Mutations in a minibinder against Halothermothrix orenii amidohydrolase 2

A helix-borne phenylalanine is the most distinctive residue of this site on amidohydrolase 2 from Halothermothrix orenii. Around it, the target presents loops carrying prolines and further aromatic rings, along with several arginines. The binder has 68 residues and meets this surface mainly through its strands. All structures and effects on binding described here are inferred by computation, not observed in experiments.

Target sequence: MVFFSAVRRSTPERIIRDMKLNNISKSVVLQLNTPECDSSEDIAEVIPKYDELITFGNIHPYDRELSLKIERNLNFGVKGWKIAPHVIDIDIDDAKTIQLLKLLAQTKLPIISCSGLAFPENRIKKLPGKIRKNLETQNINKFYKVLKEIPNVPFIFAHAGMYQTKELVKLMKLYPNTYVEISTQPPAKIRLLLDEIGSERILYGTDYPAFNHSFSIVSVLRATKDETERKNIFYNNAKKLLKI

Starting binder sequence: MRKQVAIIEDDEEFKKLSKEEAKEKAKELIEEAKKQGADNVTVMIDLGDGIILASYDAEDDLITIIEL

Predicted complex (target, then binder):
């Protein structure tokens, strides 16, 4: 199974080795936070020991100690915040999620969320109701309420909104302090983003270790031959956003 | 020295493949990359209404395939 392989390859030393093979100088390590396992603070404590690695905090919206955990993650040196609605099975616009996002926005650090439908709508309609509800937790249409509540913090949409990239473009045109991360996405979607929103809000990502670093490199290089666009996607935008 | 290969097949001819044909094509691409010395391979075949994603790492010696 891919996840077994990914877990064994995800040690800090393995991540850094693969980064060097691909000339990657910094990587943001994003962790899953499930009801069964919350390792996010352990990772946030360890990762800053490596100059090549940056971590984002990941706090569950229903945690009873939100302010304490936010403070502890800041003391560990996190550079942003991660939320994954489908992993925690909670709508991105849930009242508790909005409450958390407002607290996170006060830190003035970027927030990244998984975004969009993982499958085309015609396939989703054929799935069992629980699975459909889970996939809908990060439907692009739910982010309008989120962005109205936290308009002044940089907000990052992972995976180009999956099968909802066109909906994401419409949203990003309304909210200029938003960014899109392009891991797992083909050249045509990167080209669409470049054409519709320009290169200054697009971030390179790999979803390593599930995908090798070369995949997203190849995808960007096929999407554009413009050196300014490439430098923005591969380096400039992340450097400015993360102040590194 | 580890060698990584990424293959993206998104031309219109690939949109005519069945899911099973695309899985076989992805395996063929991985095997050819291994023959050329690749230690880590990621293949995407874009069917238009779905994606076949295949990966291989020599350290695991395992090909995995996911439908998206």

Each mutant is made from, and compared with, the working design, which is the best design up to that point.

(1) Gln4Glu alters a residue in the binder's first strand that hydrogen-bonds to target Asp18, Asn22 and Ser214 and rests against Asn212. Predicted binding is improved, and the mutant becomes the working design. Glutamate keeps the contacts with Asn22, Ser214 and Asn212 but trades the Asp18 bond for a nearby like charge. Elsewhere, binder Ile8, Leu53 and Ile66 gain packing against target Arg222, Phe215 and Phe211, respectively. The benefit may come from this closer seating, since the local contacts do not explain it.

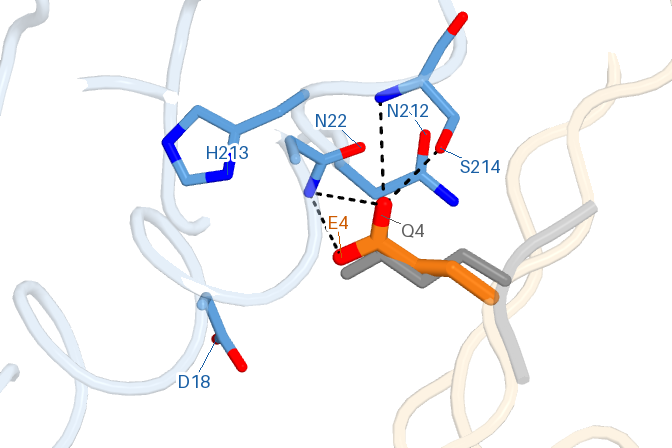
Gln4Glu, with the old side chain in gray, the new one in orange, and target residues, including Asp18, Asn22, Asn212 and Ser214, in blue. Here and below, any dashes link polar atoms that lie close in one sampled model; some don't hold up in repeat predictions, and the text doesn't count them.

(2) Asp49Glu lengthens a binder loop residue that only grazes target Pro120, Arg123 and Tyr163. Predicted binding is essentially unchanged, and the mutation is not kept. Glutamate makes similarly faint contact with target Pro120 and Asn122, so the length of this peripheral acid probably matters little.

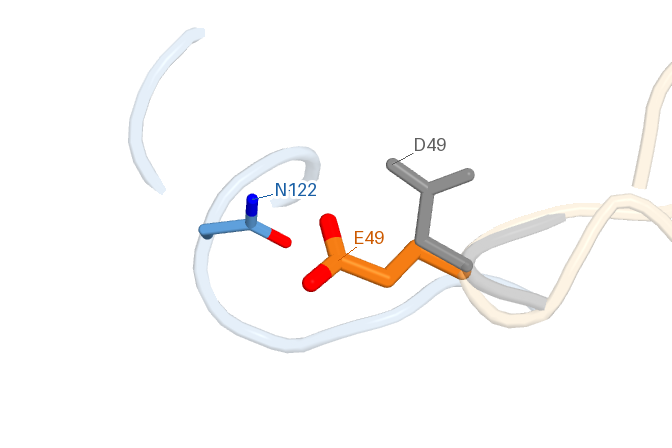
Asp49Glu beside target Asn122.

(3) Glu4Asp shortens the binder side chain that hydrogen-bonds to target Asn22 and Ser214. The mutant underperforms in silico, and Glu4 stays. The binder can no longer be placed reliably, so its new contacts are unknown. Aspartate has the same charge with one methylene fewer and may be unable to reach the same partners.

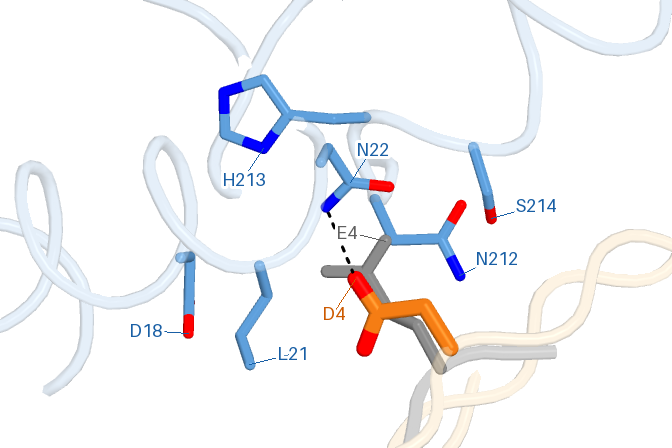
Glu4Asp among target Asp18, Asn22, Asn212 and Ser214.

(4) Ile51Tyr puts an aromatic ring in the binder's third strand, where isoleucine lies against target Pro186. The mutation is predicted to be harmless but brings no clear gain, and the working design stands. Tyrosine merely brushes target Tyr163, Pro186 and Lys189. Binder Asn40 gains packing with target Asn212 while binder Ile8 loses it with Val218, and these shifts may roughly cancel.

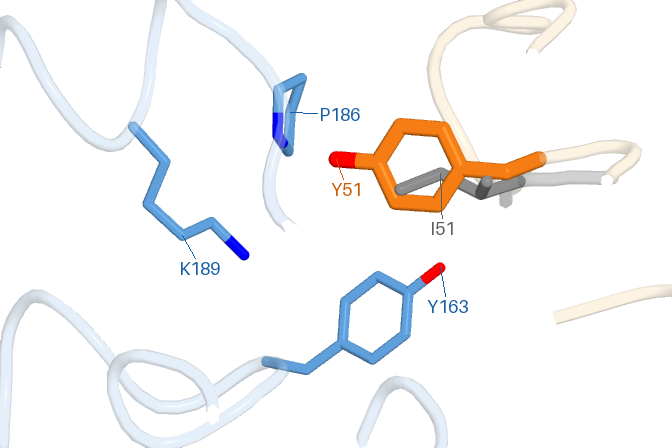
Ile51Tyr with target Tyr163, Pro186 and Lys189.

(5) Ile8His replaces a first-strand binder residue that nestles among target Pro187, Phe215, Val218, Ser219 and Arg222 and hydrogen-bonds to Arg222 through its backbone. The mutant is expected to be a much weaker binder and is discarded. No dependable model of the complex emerges. A flat, polar imidazole is probably a poor substitute for a branched hydrocarbon in this largely nonpolar patch.

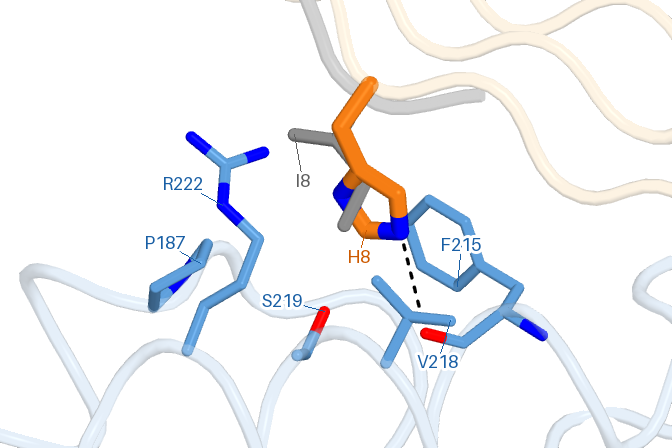
Ile8His amid target Pro187, Phe215, Val218, Ser219 and Arg222.

(6) Asn40Ser trims a residue in the binder's second strand that hydrogen-bonds to target Asn212. The modelled interface improves, and Ser40 is carried forward. Serine still bonds to Asn212, and binder Glu59 now leans on target Arg14. A smaller side chain may make the same link with less crowding, although the contacts offer little evidence on the cause.

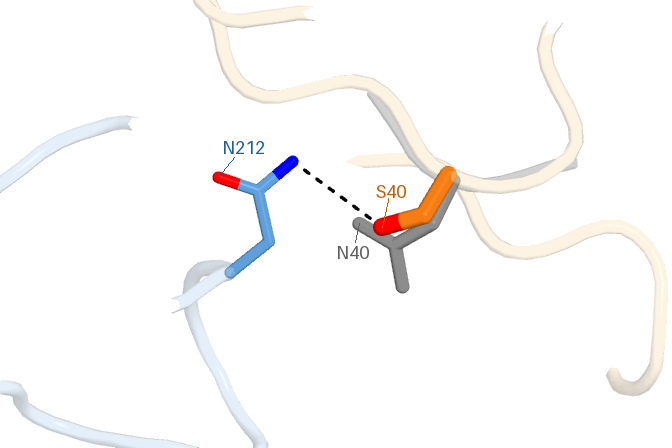
Asn40Ser next to target Asn212.

(7) Asp10Gln neutralizes a binder loop residue that forms a salt bridge with target Arg222. Predicted binding is reduced, so Asp10 remains. Glutamine lies against target Pro187 instead, and binder Ile8 loses its packing with Arg222. The salt bridge likely contributes directly and may also hold the arginine against Ile8.

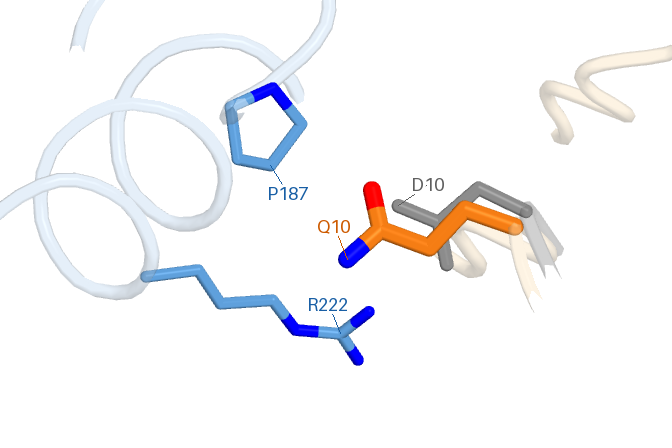
Asp10Gln with target Pro187 and Arg222.

(8) Leu68Phe enlarges the binder's last residue, in the fourth strand, which touches target Met162 and makes a backbone hydrogen bond to Arg123. This mutant outperforms the working design in silico and replaces it. Phenylalanine keeps the Met162 contact, though the backbone bond is absent from this model. Aromatic rings pair well with methionine, and the broader face may cover it better.

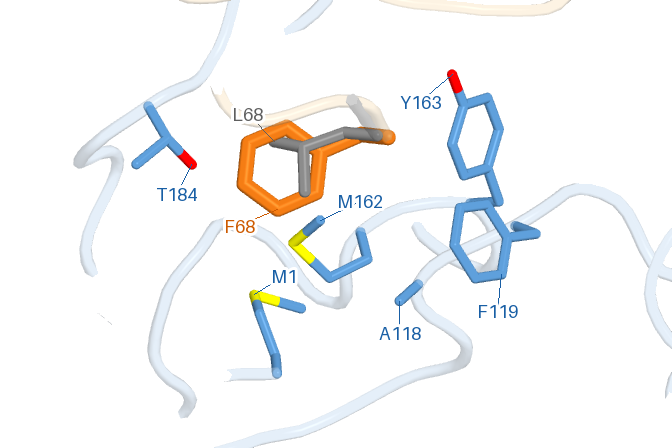
Leu68Phe near target Ala118, Phe119, Met162 and Tyr163.

(9) Ile51Tyr and Ile66Phe are made together in the binder's third and fourth strands, where the isoleucines contact target Pro186 and Phe211, respectively. The pair is predicted to be helpful, and both mutations enter the working design. Tyr51 rests on Pro186 and hydrogen-bonds to target Gln185 and the backbone of Thr184, while Phe66 meets Phe211. Binder Asp57 also gains a salt bridge with target Arg14, and binder Asp60 loses packing with target Arg9. Aromatic packing and the new hydrogen bonds may both contribute. Neither mutation can take sole credit, because Ile51Tyr was neutral in an earlier background and Ile66Phe is untested alone.

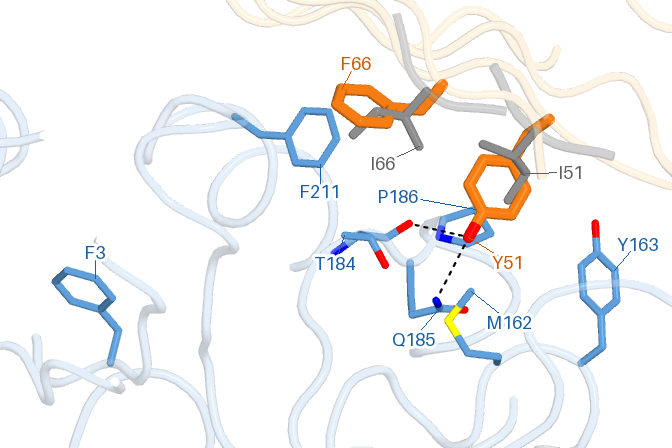
Ile51Tyr and Ile66Phe with target Thr184, Gln185, Pro186 and Phe211.

(10) Ala6Asp introduces a charge in the binder's first strand, where a methyl group sits against target Ser214, Phe215 and Val218. The modelled interface deteriorates sharply, and alanine is retained. Aspartate keeps those neighbors and adds hydrogen bonds to target Asn212 and Ser214. However, binder Glu4 loses its bond to the Ser214 backbone, binder Val5 its backbone bond to Asn212, and binder Ile8 its contact with Val218. The larger side chain appears to disturb the strand, and partly burying a carboxylate is probably costly too.

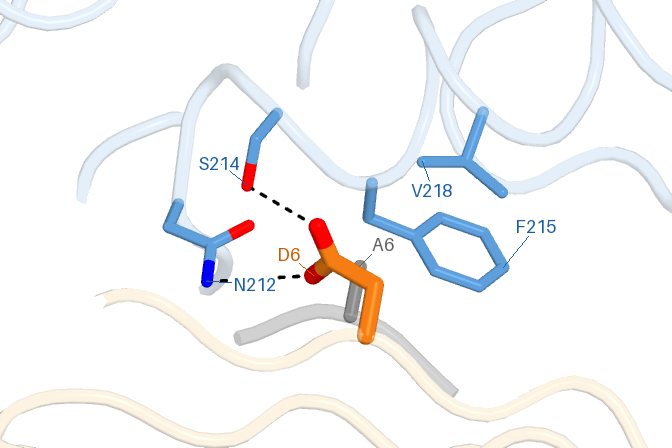
Ala6Asp against target Asn212, Ser214, Phe215 and Val218.

(11) Met44Leu and Asp60Trp change a second-strand binder residue lying on target Pro186 and Phe215 and a binder loop residue salt-bridged to target Arg14. Predicted binding is greatly reduced, and neither mutation is kept. The binder's position is too uncertain for contacts to be assigned. Branched leucine may fit less well than flexible methionine, and tryptophan cannot form the salt bridge, but the two effects cannot be separated.

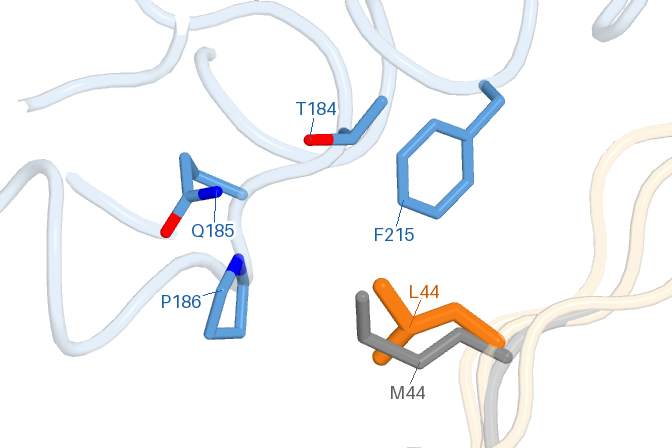
Met44Leu, with the mutant laid onto the earlier design's pose, near target Thr184, Gln185, Pro186 and Phe215.

(12) Phe68Ala removes the binder ring that covers target Met162, at a residue whose backbone now hydrogen-bonds to target Arg123 and Tyr163. The mutation is predicted to be harmful and is dropped. Only the backbone bond to Tyr163 survives, and binder Tyr51 loses its packing with target Pro186. Together with the leucine comparison, this suggests that the position benefits from a large nonpolar surface.

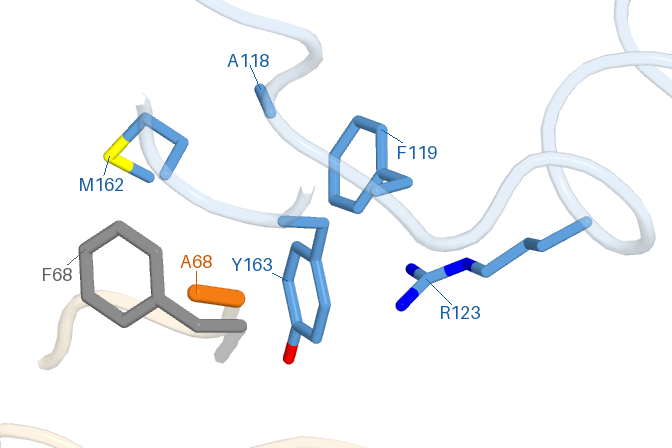
Phe68Ala near target Phe119, Arg123, Met162 and Tyr163.

(13) Glu4Tyr places a ring where the binder's glutamate sits near target Asp18, touches Asn212 and hydrogen-bonds to Asn22 and Ser214. A weaker binder is expected, so the working design keeps Glu4. Tyrosine bonds to Asp18 and lies against it and target Leu21, abandoning Asn22 and Ser214. Binder Ser40 gains a backbone bond to Asn212, and binder Asp60 touches target Arg9. These gains and the relief of charge repulsion apparently do not repay the bonds that glutamine and glutamate can make.

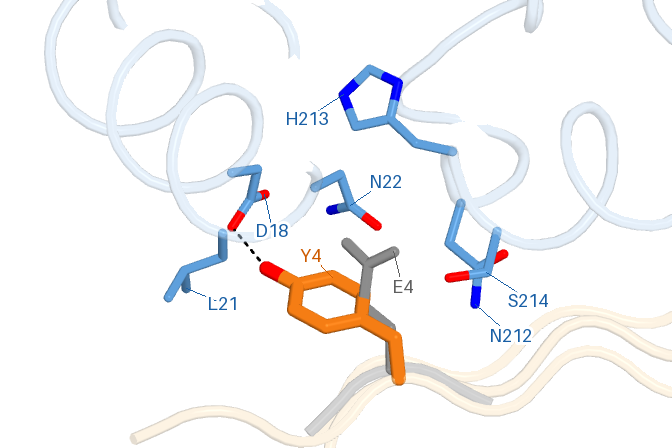
Glu4Tyr among target Asp18, Leu21, Asn22 and Ser214.

(14) Ala6Thr adds a branched, uncharged side chain where the binder's alanine meets target Ser214, Phe215 and Val218. In silico the mutant underperforms, and it is set aside. Threonine hydrogen-bonds to Ser214 and the Phe215 backbone and still touches Phe215 and Val218, but binder Glu4 loses a bond to Ser214. As with aspartate, new bonds come at a neighbor's expense, suggesting a tight space best suited to a small nonpolar group.

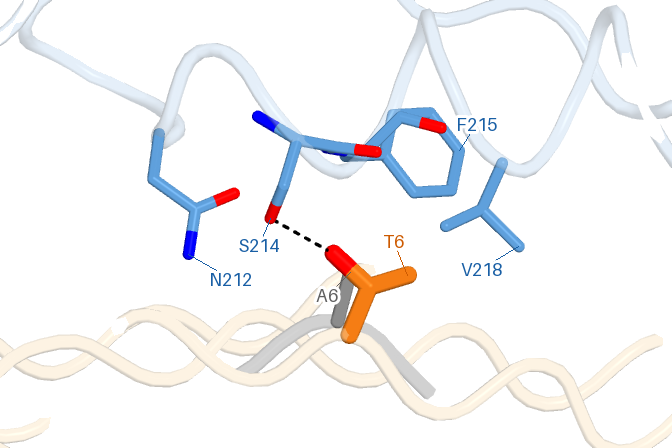
Ala6Thr against target Asn212, Ser214, Phe215 and Val218.

(15) Asp10Pro puts a rigid residue in the binder loop in place of the acid paired with target Arg222. The modelled interface deteriorates, and Asp10 is kept. Proline finds no lasting partner on the target, and binder Tyr51 slips off target Pro186. Loss of the salt bridge, shared with the glutamine mutant, is the simplest explanation, although altered loop geometry may add to it.

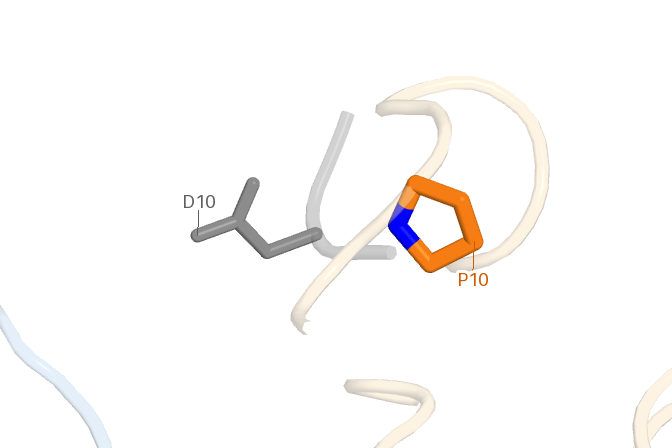
Asp10Pro, with the old binder laid onto the new pose and no target residue close enough to be drawn.

(16) Lys19Phe replaces a positive charge in the binder's second helix that lies close to the like charge of target Arg123. Predicted binding is improved, and Phe19 joins the working design. The ring lies against Arg123, which also gains a hydrogen bond with the backbone of binder Asp49. Binder Tyr51 shifts its packing from target Pro186 to Tyr163. The likely benefit is the exchange of repulsion for a favorable contact between an aromatic ring and arginine.

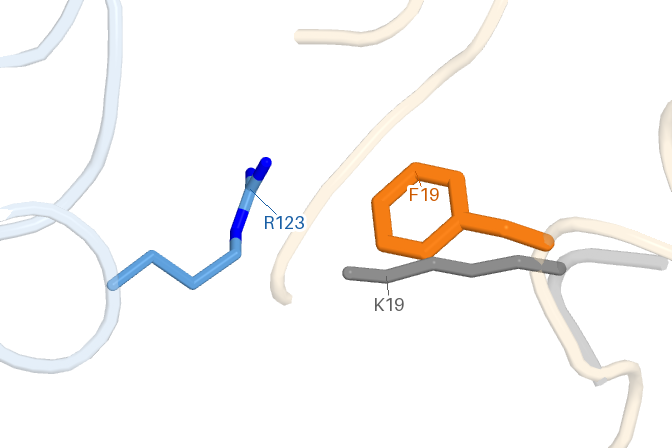
Lys19Phe beside target Arg123.

(17) Arg2Asn and Asp10Arg alter two binder loop residues. Arg2 forms a salt bridge with target Asp18 and lies against the like-charged Arg17, while Asp10 pairs with target Arg222. The combination is predicted to be very harmful and is not adopted. Asn2 touches target Leu21, and Arg10 makes no persistent contact. Binder Ile8 loses packing with Arg222, binder Asp49 its bond to target Arg123, and binder Tyr51 its contact with target Tyr163, although binder Ser55 gains contact with target Phe211. Losing the salt bridges and placing a positive charge near Arg222 could explain the decline, but each mutation's share is unknown.

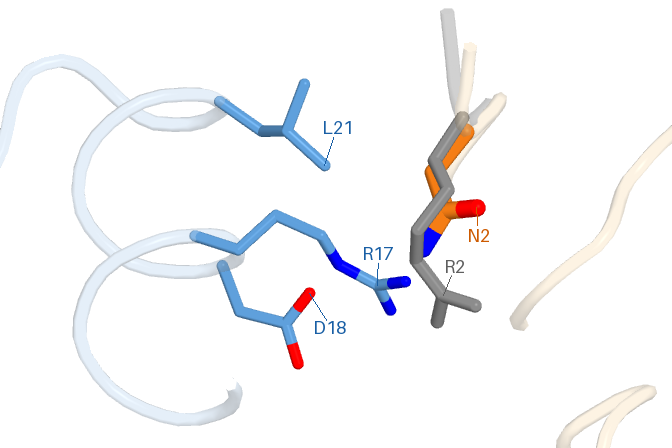
Arg2Asn with target Arg17, Asp18 and Leu21.

The best design overall is mutant 16, which carries Gln4Glu, Lys19Phe, Asn40Ser, Ile51Tyr, Ile66Phe and Leu68Phe. It is expected to be a much stronger binder than the starting design, and its interface is modelled with confidence.

Final binder sequence: MRKEVAIIEDDEEFKKLSFEEAKEKAKELIEEAKKQGADSVTVMIDLGDGYILASYDAEDDLITIFEF

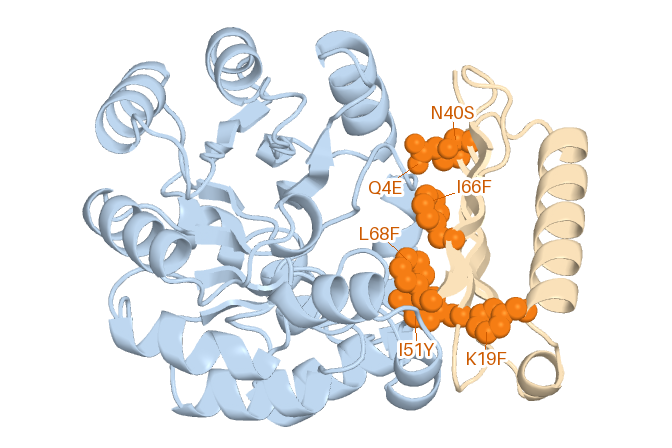
The whole final complex, with the target in pale blue, the binder in pale orange, and side chains that differ from the start as orange spheres.

For this target, the predictions favor a nonpolar strand surface over Phe215 and its neighbors, with a small alanine at binder position 6 and a branched hydrophobic residue at position 8. Binder Thr42, Met44 and Leu53 complete this surface in the model, though none is varied alone. Farther out, the predictions favor aromatic rings, with binder Phe68 on target Met162 and binder Phe19 on target Arg123. Binder Tyr51 and Phe66, which meet target Gln185 and Phe211, are supported as a pair.

The preferred polar residues on the binder are glutamate at position 4, reaching target Asn22 and Ser214, serine at position 40 for target Asn212, and aspartate at position 10 for target Arg222. Binder acids at positions 57, 59 and 60 also pair with target Arg14, although their individual worth is untested.

The predictions disfavor larger polar groups at binder position 6, histidine at 8, a shorter or much bulkier residue at 4, loss of the acid at 10, truncation at 68, and lysine facing target Arg123. Added hydrogen bonds do not appear to pay when they displace those that already seat the first strand.